# An antibody Fv against an OmpA family protein

The surface covered by this binder was a patch of strands and neighbouring loops on an OmpA family protein from an Actinomycetes bacterium. The strands offered several lysine and arginine side chains, while the loops presented proline, leucine, alanine and stretches of exposed backbone. Every structure and binding outcome here was predicted by computation, and none was measured.

Target sequence: MSSVLIKQIKRTVRFAPLSAQLDAESTQILASAAKLVPKLATQVKVRAVGYVQPSALHGNDISLSTKRAHVVVAALRDKGIEGTYSVSGRELAAQRGAEARRVDITISFTATG

Starting Fv: VH: DVQLKQSGPGLVQPSQSLSITCTVSGFSLTDYAVHWVRQSPGKGLEWLGVIFYDGDTRYNAAFISRLTISKDNSKSQVFFKMNSLQANDTGIYYCGRAGPRFEMDYWGQGTSVTVSS VL: DIQMTQTTSSLSASLGDRVTISCRASQDVFDELNWYQQKPDGTVKLLIYYNNDLESGVPSRFSGSGSGTDYSLTISNLEQEDIATYFCQQTESLPFTFGGGTKLEIK

Structure prediction before any mutation:
């Protein structure tokens, strides 16, 4: 059996309060991550998990966390990353502040050595 | 330095309540969630619940009827109370700080609890 | 609830050996998998989070690998201080469940 290498690229992008808009830093992070995926990579899977700082006044915290993940996925698609995408939003974050306003991205793919 | 120091009784009679205080330093309870887990001979490590920086809580469904987690942010203290203890609740109870992925990045020293007649 | 299984409950190895401890989830946990070390005195510390990210201050002889439902902790060049019980934990969904533990002894 030839060896099969599963490669992973892990990144985090962060958002301003109550926003799902990607800033220039986040856009650069996604562009840099996309360049690391070989064009001939197979079984490409992208997982994006969004987070939100809970707020009683906003009512739809899961919607914002999911929207953040969708915006990230759309940006990765625009950079030509073809594969299976999964998006989820968490209702809760373990830490206040910037860690509560993020999307965590894992891009995994198969390469043969 | 991040520390979590636990206090509470070591010997509890059946049907009584267990109370443990986790006093934290090196971080603010208004910024971090705190987990509670236990370790027992029969069931190993079990996640019991978490209190979030805003005071919201989540509990393991198996314990929700008898477990209350609360805190006092100004005293840097998290409180664990479990009612109606029985022999199979014997074990070591830990508090721990939640990292960004809910990993317990710092653990308290543990509170050994024995439930005996 | 996601069940976490460590089929090897105890393991003996020699100083300098390479040891792999396995952990299987009942469903995909998407790399939300942590490893903890519990010393004989009950002290617990985080070794690995997010499948393969090394916690600060943890020696590089510890590494994590795996994906989907199958994960592993590898300890290379075993040292005496590595006598401990090792636990995996998933943090994909509540409740955040642990494996049963693997006790490592050094001959």
């Amino acid at each position: 059996m030839s060896s099969v290498l599963i490669k992973q690229i892990k990144r985090t992008v962060r958002f301003a309060p109550l926003s799902a808009q990607l800033d220039a830093e986040s856009t650069q992070i996604l562009a840099s991550a996309a360049k690391l995926v070989p064009k001939l990579a197979t079984q490409v899977k992208v997982r994006a998990v969004g987070y939100v700082q809970p707020s009683a006044l906003h009512g739809n915290d899961i919607s914002l966390s999911t929207k953040r993940a969708h915006v990230v996925v759309a940006a990765l698609r625009d950079k030509g990353i073809e594969g299976t995408y999964s998006v989820s939003g968490r209702e809760l974050a373990a830490q206040r502040g910037a860690e509560a306003r993020r999307v965590d991205i894992t891009i995994s793919f198969t390469a043969t050595g | 330095d991040v520390q979590l120091k636990q206090s509470g009784p070591g010997l509890v009679q059946p049907s009584q309540s267990l109370s443990i205080t986790c006093t934290v330093s090196g971080f603010s309870l208004t910024d971090y969630a705190v987990h509670w887990v236990r370790q027992s001979p029969g069931k190993g490590l079990e996640w019991l619940g978490v209190i979030f920086y805003d005071g919201d809580t989540r509990y393991n469904a198996a314990f929700i009827s008898r477990l209350t987690i609360s805190k006092d942010n100004s005293k840097s203290q998290v409180f664990f109370k479990m009612n109606s203890l029985q022999a199979n609740d014997t074990g070591i109870y830990y508090c721990g700080r939640a990292g960004p992925r809910f990993e317990m990045d710092y653990w308290g020293q543990g509170t050994s609890v024995t439930v005996s007649s | 609830d996601i069940q976490m299984t460590q089929t090897t409950s105890s393991l003996s190895a020699s100083l300098g050996d390479r040891v792999t401890i396995s952990c299987r989830a009942s469903q995909d946990v998407f790399d939300e998998l942590n490893w903890y070390q519990q010393k004989p005195d009950g002290t617990v510390k985080l070794l690995i989070y997010y499948n393969n990210d090394l916690e600060s201050g943890v020696p590089s002889r510890f590494s994590g690998s795996g994906s989907g439902t199958d994960y592993s902790l590898t300890i290379s060049n075993l040292e005496q201080e590595d006598i401990a019980t090792y636990f995996c934990q998933q943090t994909e969904s509540l409740p955040f469940t642990f494996g049963g533990g693997t006790k490592l002894e050094i001959k």

Numbering runs sequentially along each chain and follows no antibody scheme. Binder residues and mutations are marked VH or VL, and unmarked residues belong to the target. Each mutant was built on and compared with the baseline, the best design up to that point.

1. With VL Tyr50His, the predicted grip on the target tightened greatly. The CDR-L2 tyrosine had rested against Lys10, made a backbone hydrogen bond with it and hydrogen-bonded to Thr106. Histidine kept the Lys10 contacts and traded the Thr106 bond for another to Lys10. A compact ring that can accept a hydrogen bond probably suited the lysine better. This mutant became the baseline.

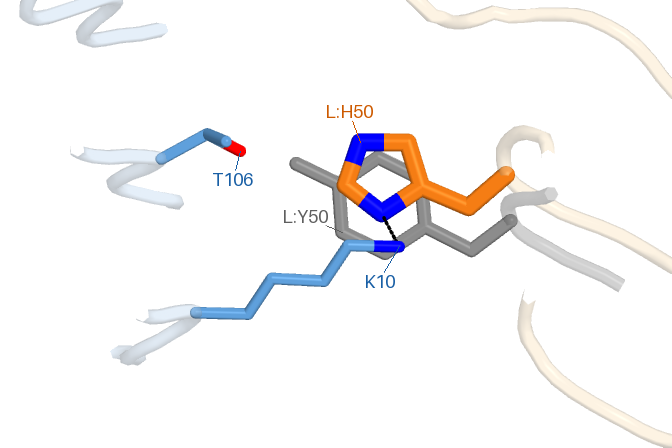
VL Tyr50His beside target Lys10 and Thr106, with the old side chain in gray, the new one in orange and target residues in blue. Here and below, any dashes link polar atoms that lie close in one sampled model; a bond that most other predictions lack is treated as absent in the text.

2. VH Tyr53Phe, in CDR-H2, had a neutral influence on predicted binding. Phenylalanine lay against Pro54, Ala94, Gln95 and Arg96 as tyrosine had, and also reached Gln53. Elsewhere, VH Ala98 gained a backbone hydrogen bond to Gln95, and VH Arg58 lost a salt bridge with Glu91. The tyrosine hydroxyl seemed dispensable, but the baseline stayed unchanged.

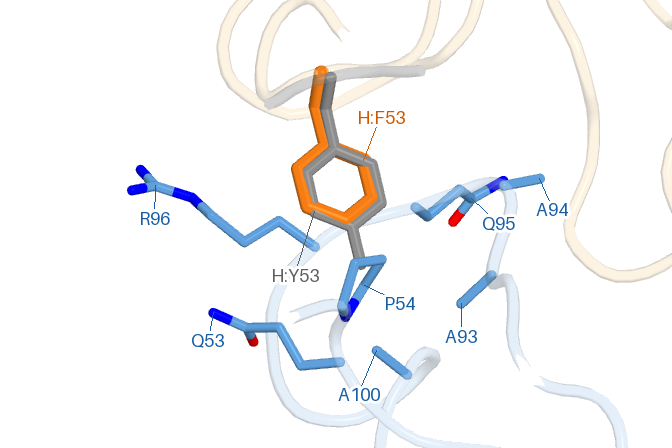
VH Tyr53Phe with target Gln53, Pro54 and Ala93 through Arg96.

3. Under VH Phe52Leu, VH Arg101Asn and VL Asp31Thr, computed affinity hardly moved. The leucine kept Leu92 but let go of Ala93, and the threonine lost the aspartate's hydrogen bond to Gln8. In CDR-H3, asparagine gave up a salt bridge with Asp104 but turned an uncomfortable closeness to the positive Arg102 into a hydrogen bond. Gains and losses may have cancelled, and the mutant was set aside.

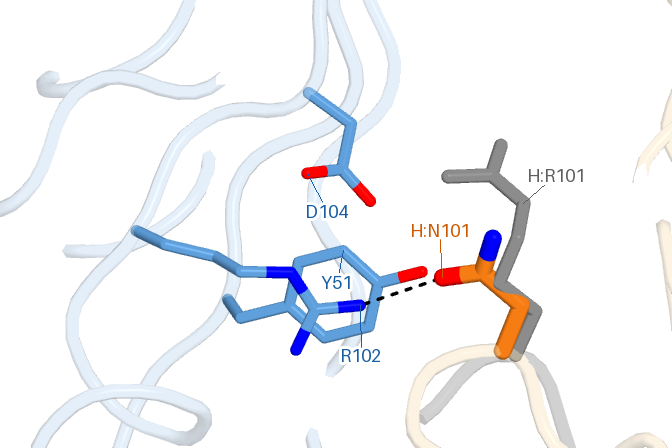
VH Arg101Asn with target Tyr51, Arg102 and Asp104.

4. For VH Phe52Leu, Asp54Glu and Asp56Tyr together, binding was expected to be stronger than the baseline's. In CDR-H2, the leucine touched Pro54 and Leu92, where phenylalanine had touched Leu92 and Ala93. Both aspartates had only skimmed the target, whereas the longer glutamate hydrogen-bonded to Gln53 and the tyrosine settled against Pro54 and Ser55. Fuller coverage of this uncharged loop plausibly helped, though no single mutation could take the credit. All three were carried forward.

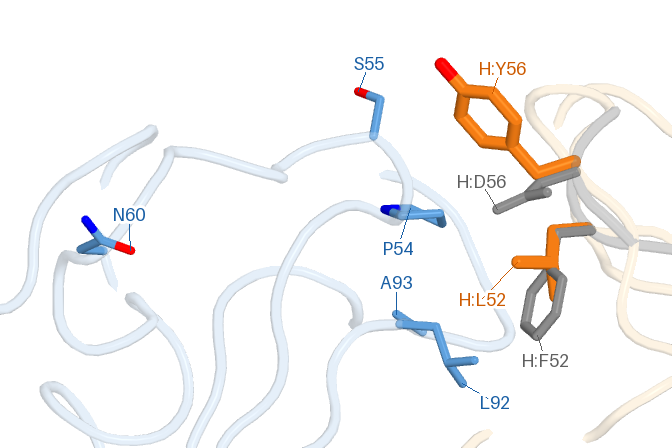
VH Phe52Leu and Asp56Tyr with target Pro54, Ser55, Leu92 and Ala93.

5. VH Asp31Gly showed no real departure from the baseline in predicted affinity. This CDR-H1 position lost its salt bridge with Arg96 but kept the hydrogen bond between their backbones, which needs no side chain. The salt bridge apparently added little, as is common for charge pairs exposed to water. Aspartate was retained.

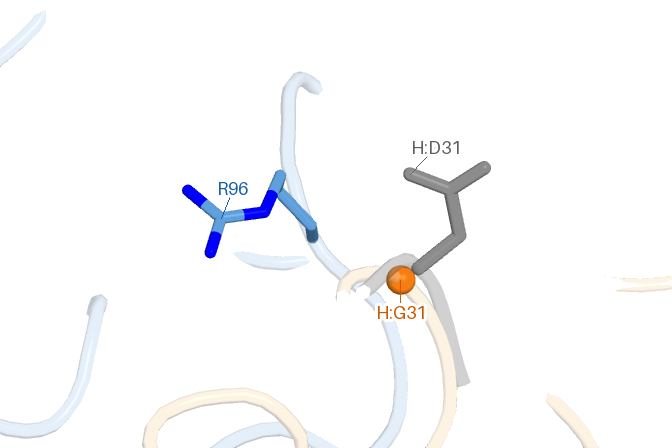
VH Asp31Gly beside target Arg96.

6. When VH Glu54Asp, Ala98Tyr and Pro100His were combined, modelled binding worsened sharply. The shorter acid lost the hydrogen bond to Gln53, and the tyrosine lost alanine's backbone bond to Gln95. Histidine kept proline's backbone bond to Arg102 and reached Glu99, but no longer leaned on Gln95. VH Tyr56 also slid from Pro54 and Ser55 to His58. Bulkier CDR-H3 residues may have disturbed the fit, and the mutant was dropped.

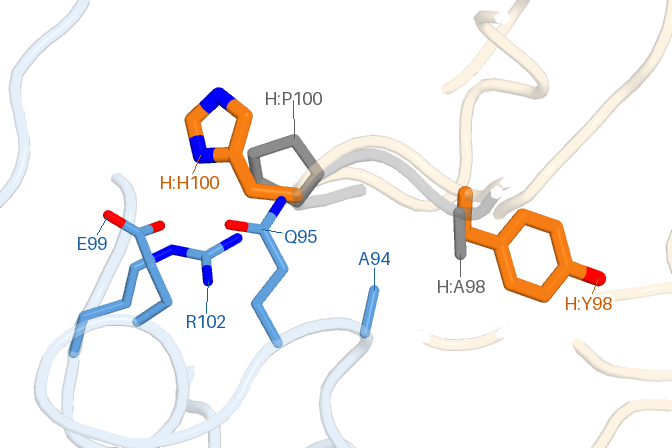
VH Pro100His and Ala98Tyr with target Ala94, Gln95, Glu99 and Arg102.

7. The predicted grip of the VH Tyr32Asp mutant neither tightened nor loosened. The CDR-H1 tyrosine had lain against Gln95, and aspartate hydrogen-bonded to it instead. A glutamine offers both a surface to lean on and a polar amide, which may explain why either partner served. The baseline stood.

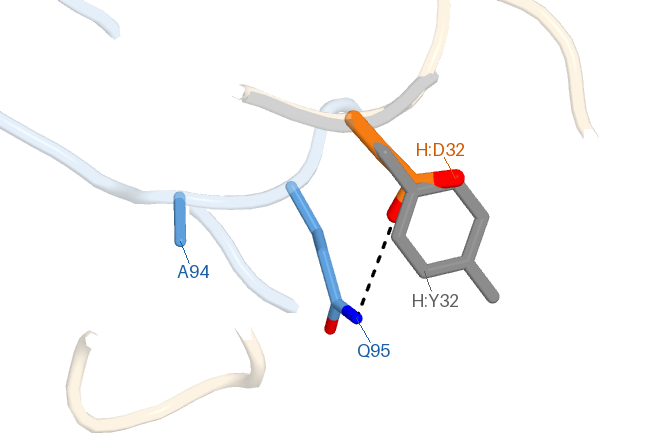
VH Tyr32Asp with target Ala94 and Gln95.

8. VH Arg58Asn, VH Ala98Gln and VL Asp31Leu strongly disfavored binding in the prediction. VH position 58 stayed at the fringe of Leu92, and the leucine replaced a hydrogen bond to Gln8 with nonpolar contact against Gln8 and Thr106. The glutamine bonded to the Ala94 backbone, whereas alanine had bonded to Gln95. Meanwhile VH Asp31 and VH Ala33 lost their backbone pairing with Arg96 and Ala94, suggesting that CDR-H1 had been unseated. None was kept.

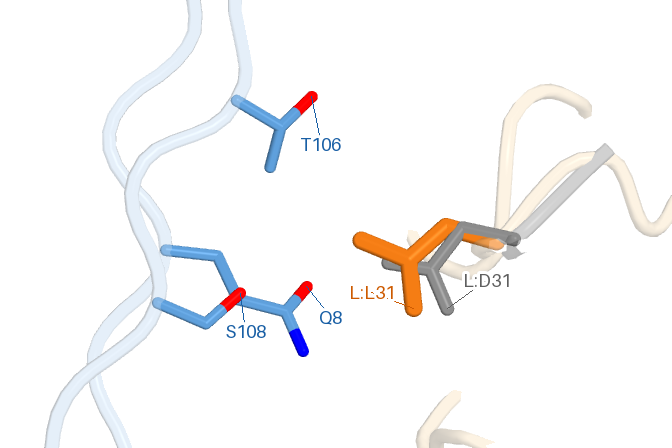
VL Asp31Leu with target Gln8, Thr106 and Ser108.

9. Under VH Thr30Trp, VH Tyr32His, VH Glu54Ser and VL Asn52Ala, computed affinity moved downward. Tryptophan preserved the backbone bond to Arg96, and histidine still met Gln95. Serine, however, lost the bond to Gln53, and alanine could not replace asparagine's hydrogen bonds to Gln8 and Lys10. VL Glu32 also lost its salt bridge with Arg90. These missing polar contacts were a likely cause, and the baseline was unchanged.

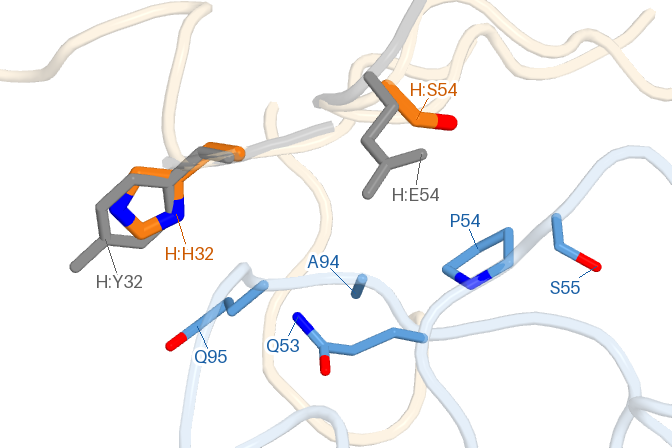
VH Tyr32His and Glu54Ser with target Gln53, Pro54, Ser55, Ala94 and Gln95.

10. For VH Asp31Lys, VH Pro100Ile, VH Arg101Thr and VL Asp53Asn, binding was expected to be far weaker than the baseline's. Salt bridges went with Arg96 (VH position 31), Asp104 (VH position 101) and Lys10 (VL position 53), although the asparagine still hydrogen-bonded to Lys10. Isoleucine contacted Glu99 and Arg102 in place of Gln95. Mutants 3 and 5 had tolerated losing the Asp104 and Arg96 bridges separately, so the cost may have come from accumulated losses, a lysine near Arg96 or the missing proline. The set was discarded.

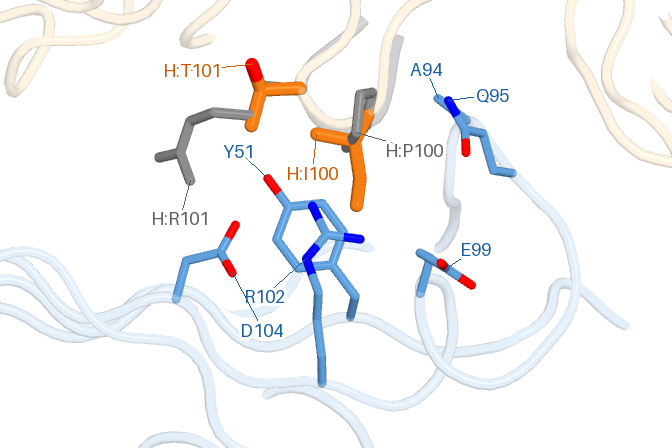
VH Pro100Ile and Arg101Thr with target Gln95, Glu99, Arg102 and Asp104.

11. VH Ala98His, VH Phe102Tyr, VL Phe30Glu and VL Glu32Trp brought a steep decline in predicted affinity. The original residues had, respectively, bonded to Gln95, covered Leu92 through Ala94, rested against Arg47 and formed a salt bridge with Arg90. The mutant could not be placed reliably on the target, so there were no new contacts to explain the result. It was not taken further.

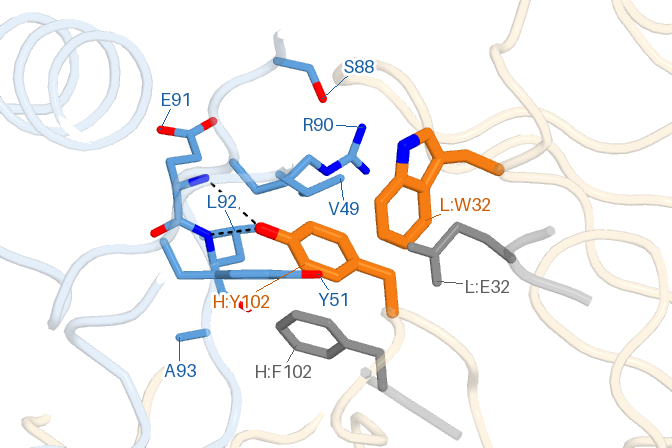
VH Phe102Tyr and VL Glu32Trp with target Arg90, Glu91, Leu92 and Ala93.

12. With VH Thr30Ser, VH Tyr32Gln, VH Arg101Lys and VL Phe96Tyr, modelled binding improved. Serine and glutamine preserved the contacts with Arg96 and Gln95, and the CDR-L3 tyrosine stayed peripheral. Lysine kept the Asp104 salt bridge and added a hydrogen bond to Tyr51, though it remained near Arg102. Elsewhere, VH Arg58 gained a bond to the Glu91 backbone, VH Ala98 lost its bond to Gln95, and VL Glu92 took over Arg90 from VL Glu32 and VL Thr91. The lysine was a plausible contributor but was not tested alone. All four entered the baseline.

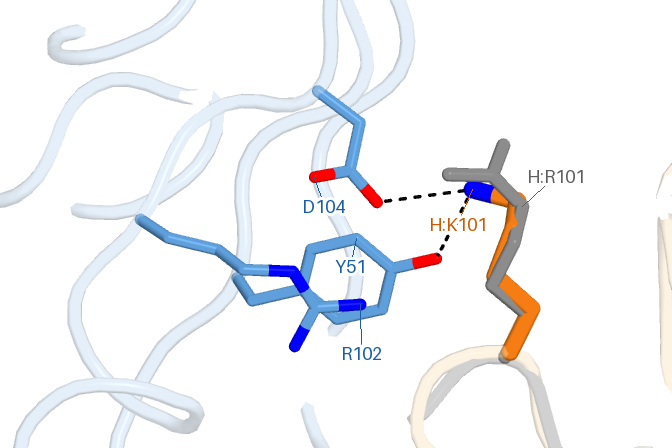
VH Arg101Lys with target Tyr51, Arg102 and Asp104.

13. With VH Glu54Asp, Gly99Arg and Lys101Gly, the predicted grip loosened greatly. The model found no trustworthy bound arrangement, so any explanation rested on the old contacts. The glutamate had by now only grazed Pro54, but the lysine had held Tyr51 and Asp104. The glycine had sat beside Ala94 and Gln95, where an arginine might not fit. The baseline was kept.

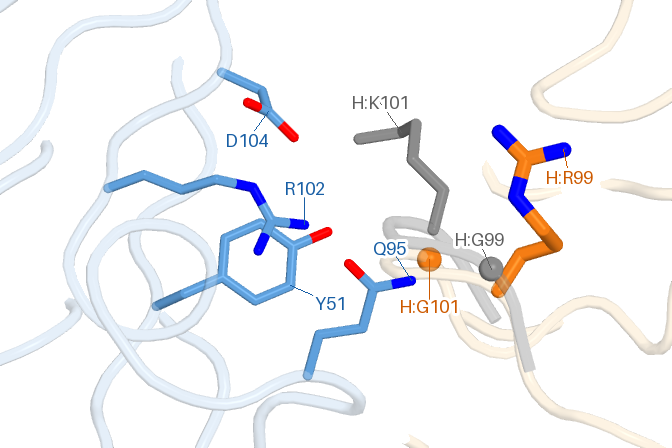
VH Lys101Gly and Gly99Arg with target Tyr51, Gln95, Arg102 and Asp104.

14. VH Tyr53Lys, Glu54Phe and Gly99Arg heavily disfavored computed binding. Tyrosine had spanned Pro54 and Ala93 through Arg96, but lysine only brushed Ala94. Phenylalanine moved against Gln95 and Arg96, and arginine found no lasting partner. The binder shifted on the target, and VH Ser30 and VH Asp31 lost their bonds to Arg96. Losing the ring or crowding the glycine site could each have displaced it. The mutant was dropped.

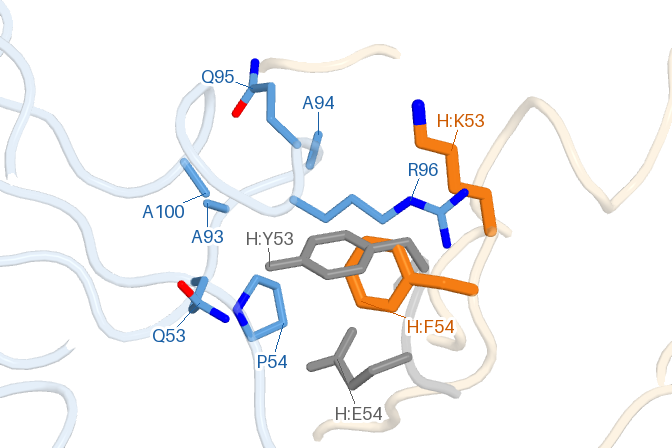
VH Tyr53Lys and Glu54Phe with target Pro54 and Ala93 through Arg96.

15. Under VH Tyr53Leu, predicted affinity moved downward. Leucine kept Gln95 and Arg96 but lost Pro54, Ala93 and Ala94. VH Glu54 regained its bond to Gln53, yet VH Asp31 lost its backbone pairing with Arg96, VH Gln32 left Gln95, and VH Arg58 lost its bond to the Glu91 backbone. Since phenylalanine had been tolerated, the site seemed to need a broad, flat ring to bridge the target's loops. Tyrosine stayed.

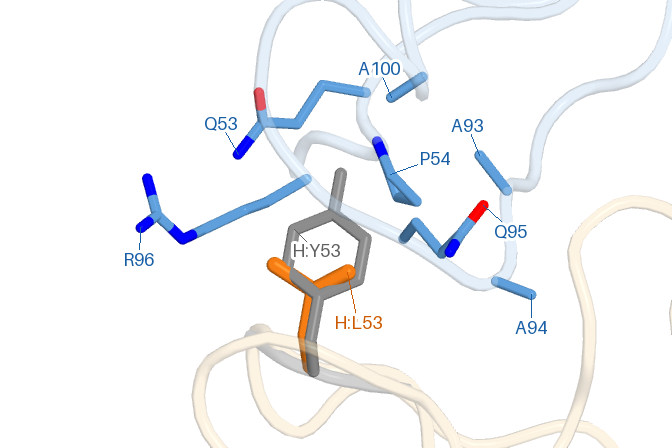
VH Tyr53Leu with target Pro54 and Ala93 through Arg96.

The best design overall was mutant 12, which also carried the mutations of mutants 1 and 4. It was predicted to bind far better than the starting Fv, with a confidently modelled interface.

Final Fv: VH: DVQLKQSGPGLVQPSQSLSITCTVSGFSLSDQAVHWVRQSPGKGLEWLGVILYEGYTRYNAAFISRLTISKDNSKSQVFFKMNSLQANDTGIYYCGRAGPKFEMDYWGQGTSVTVSS VL: DIQMTQTTSSLSASLGDRVTISCRASQDVFDELNWYQQKPDGTVKLLIYHNNDLESGVPSRFSGSGSGTDYSLTISNLEQEDIATYFCQQTESLPYTFGGGTKLEIK

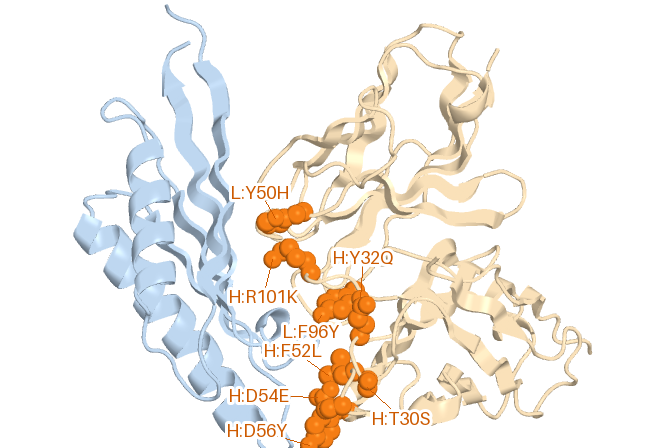
The whole final complex, with the target in pale blue, the binder in pale orange and side chains that differ from the start as orange spheres.

The predictions favored a binder that clasped the target loop from Leu92 to Arg96. VH positions 30, 31 and 33 held it largely through backbone hydrogen bonds, while VH Phe102 and an aromatic ring at VH position 53 supplied nonpolar cover. VH Leu52 and VH Tyr56, introduced together, extended that cover around Pro54. VH positions 31 and 32 tolerated quite different side chains.

On the strands, the predictions favored polar partners. Histidine at VL position 50, facing Lys10, was the one gain traced to a single mutation. The best design also placed VL Asn52 against Gln8 and Lys10, VL Asp53 against Lys10, VL Glu92 against Arg47 and Arg90, and VH Lys101 against Tyr51 and Asp104.

The changes to avoid were removing the ring at VH position 53 and, less certainly, enlarging VH Ala98 or VH Gly99 or replacing VH Pro100. Every mutant altering those three CDR-H3 residues was predicted to bind far worse, though each carried other mutations too.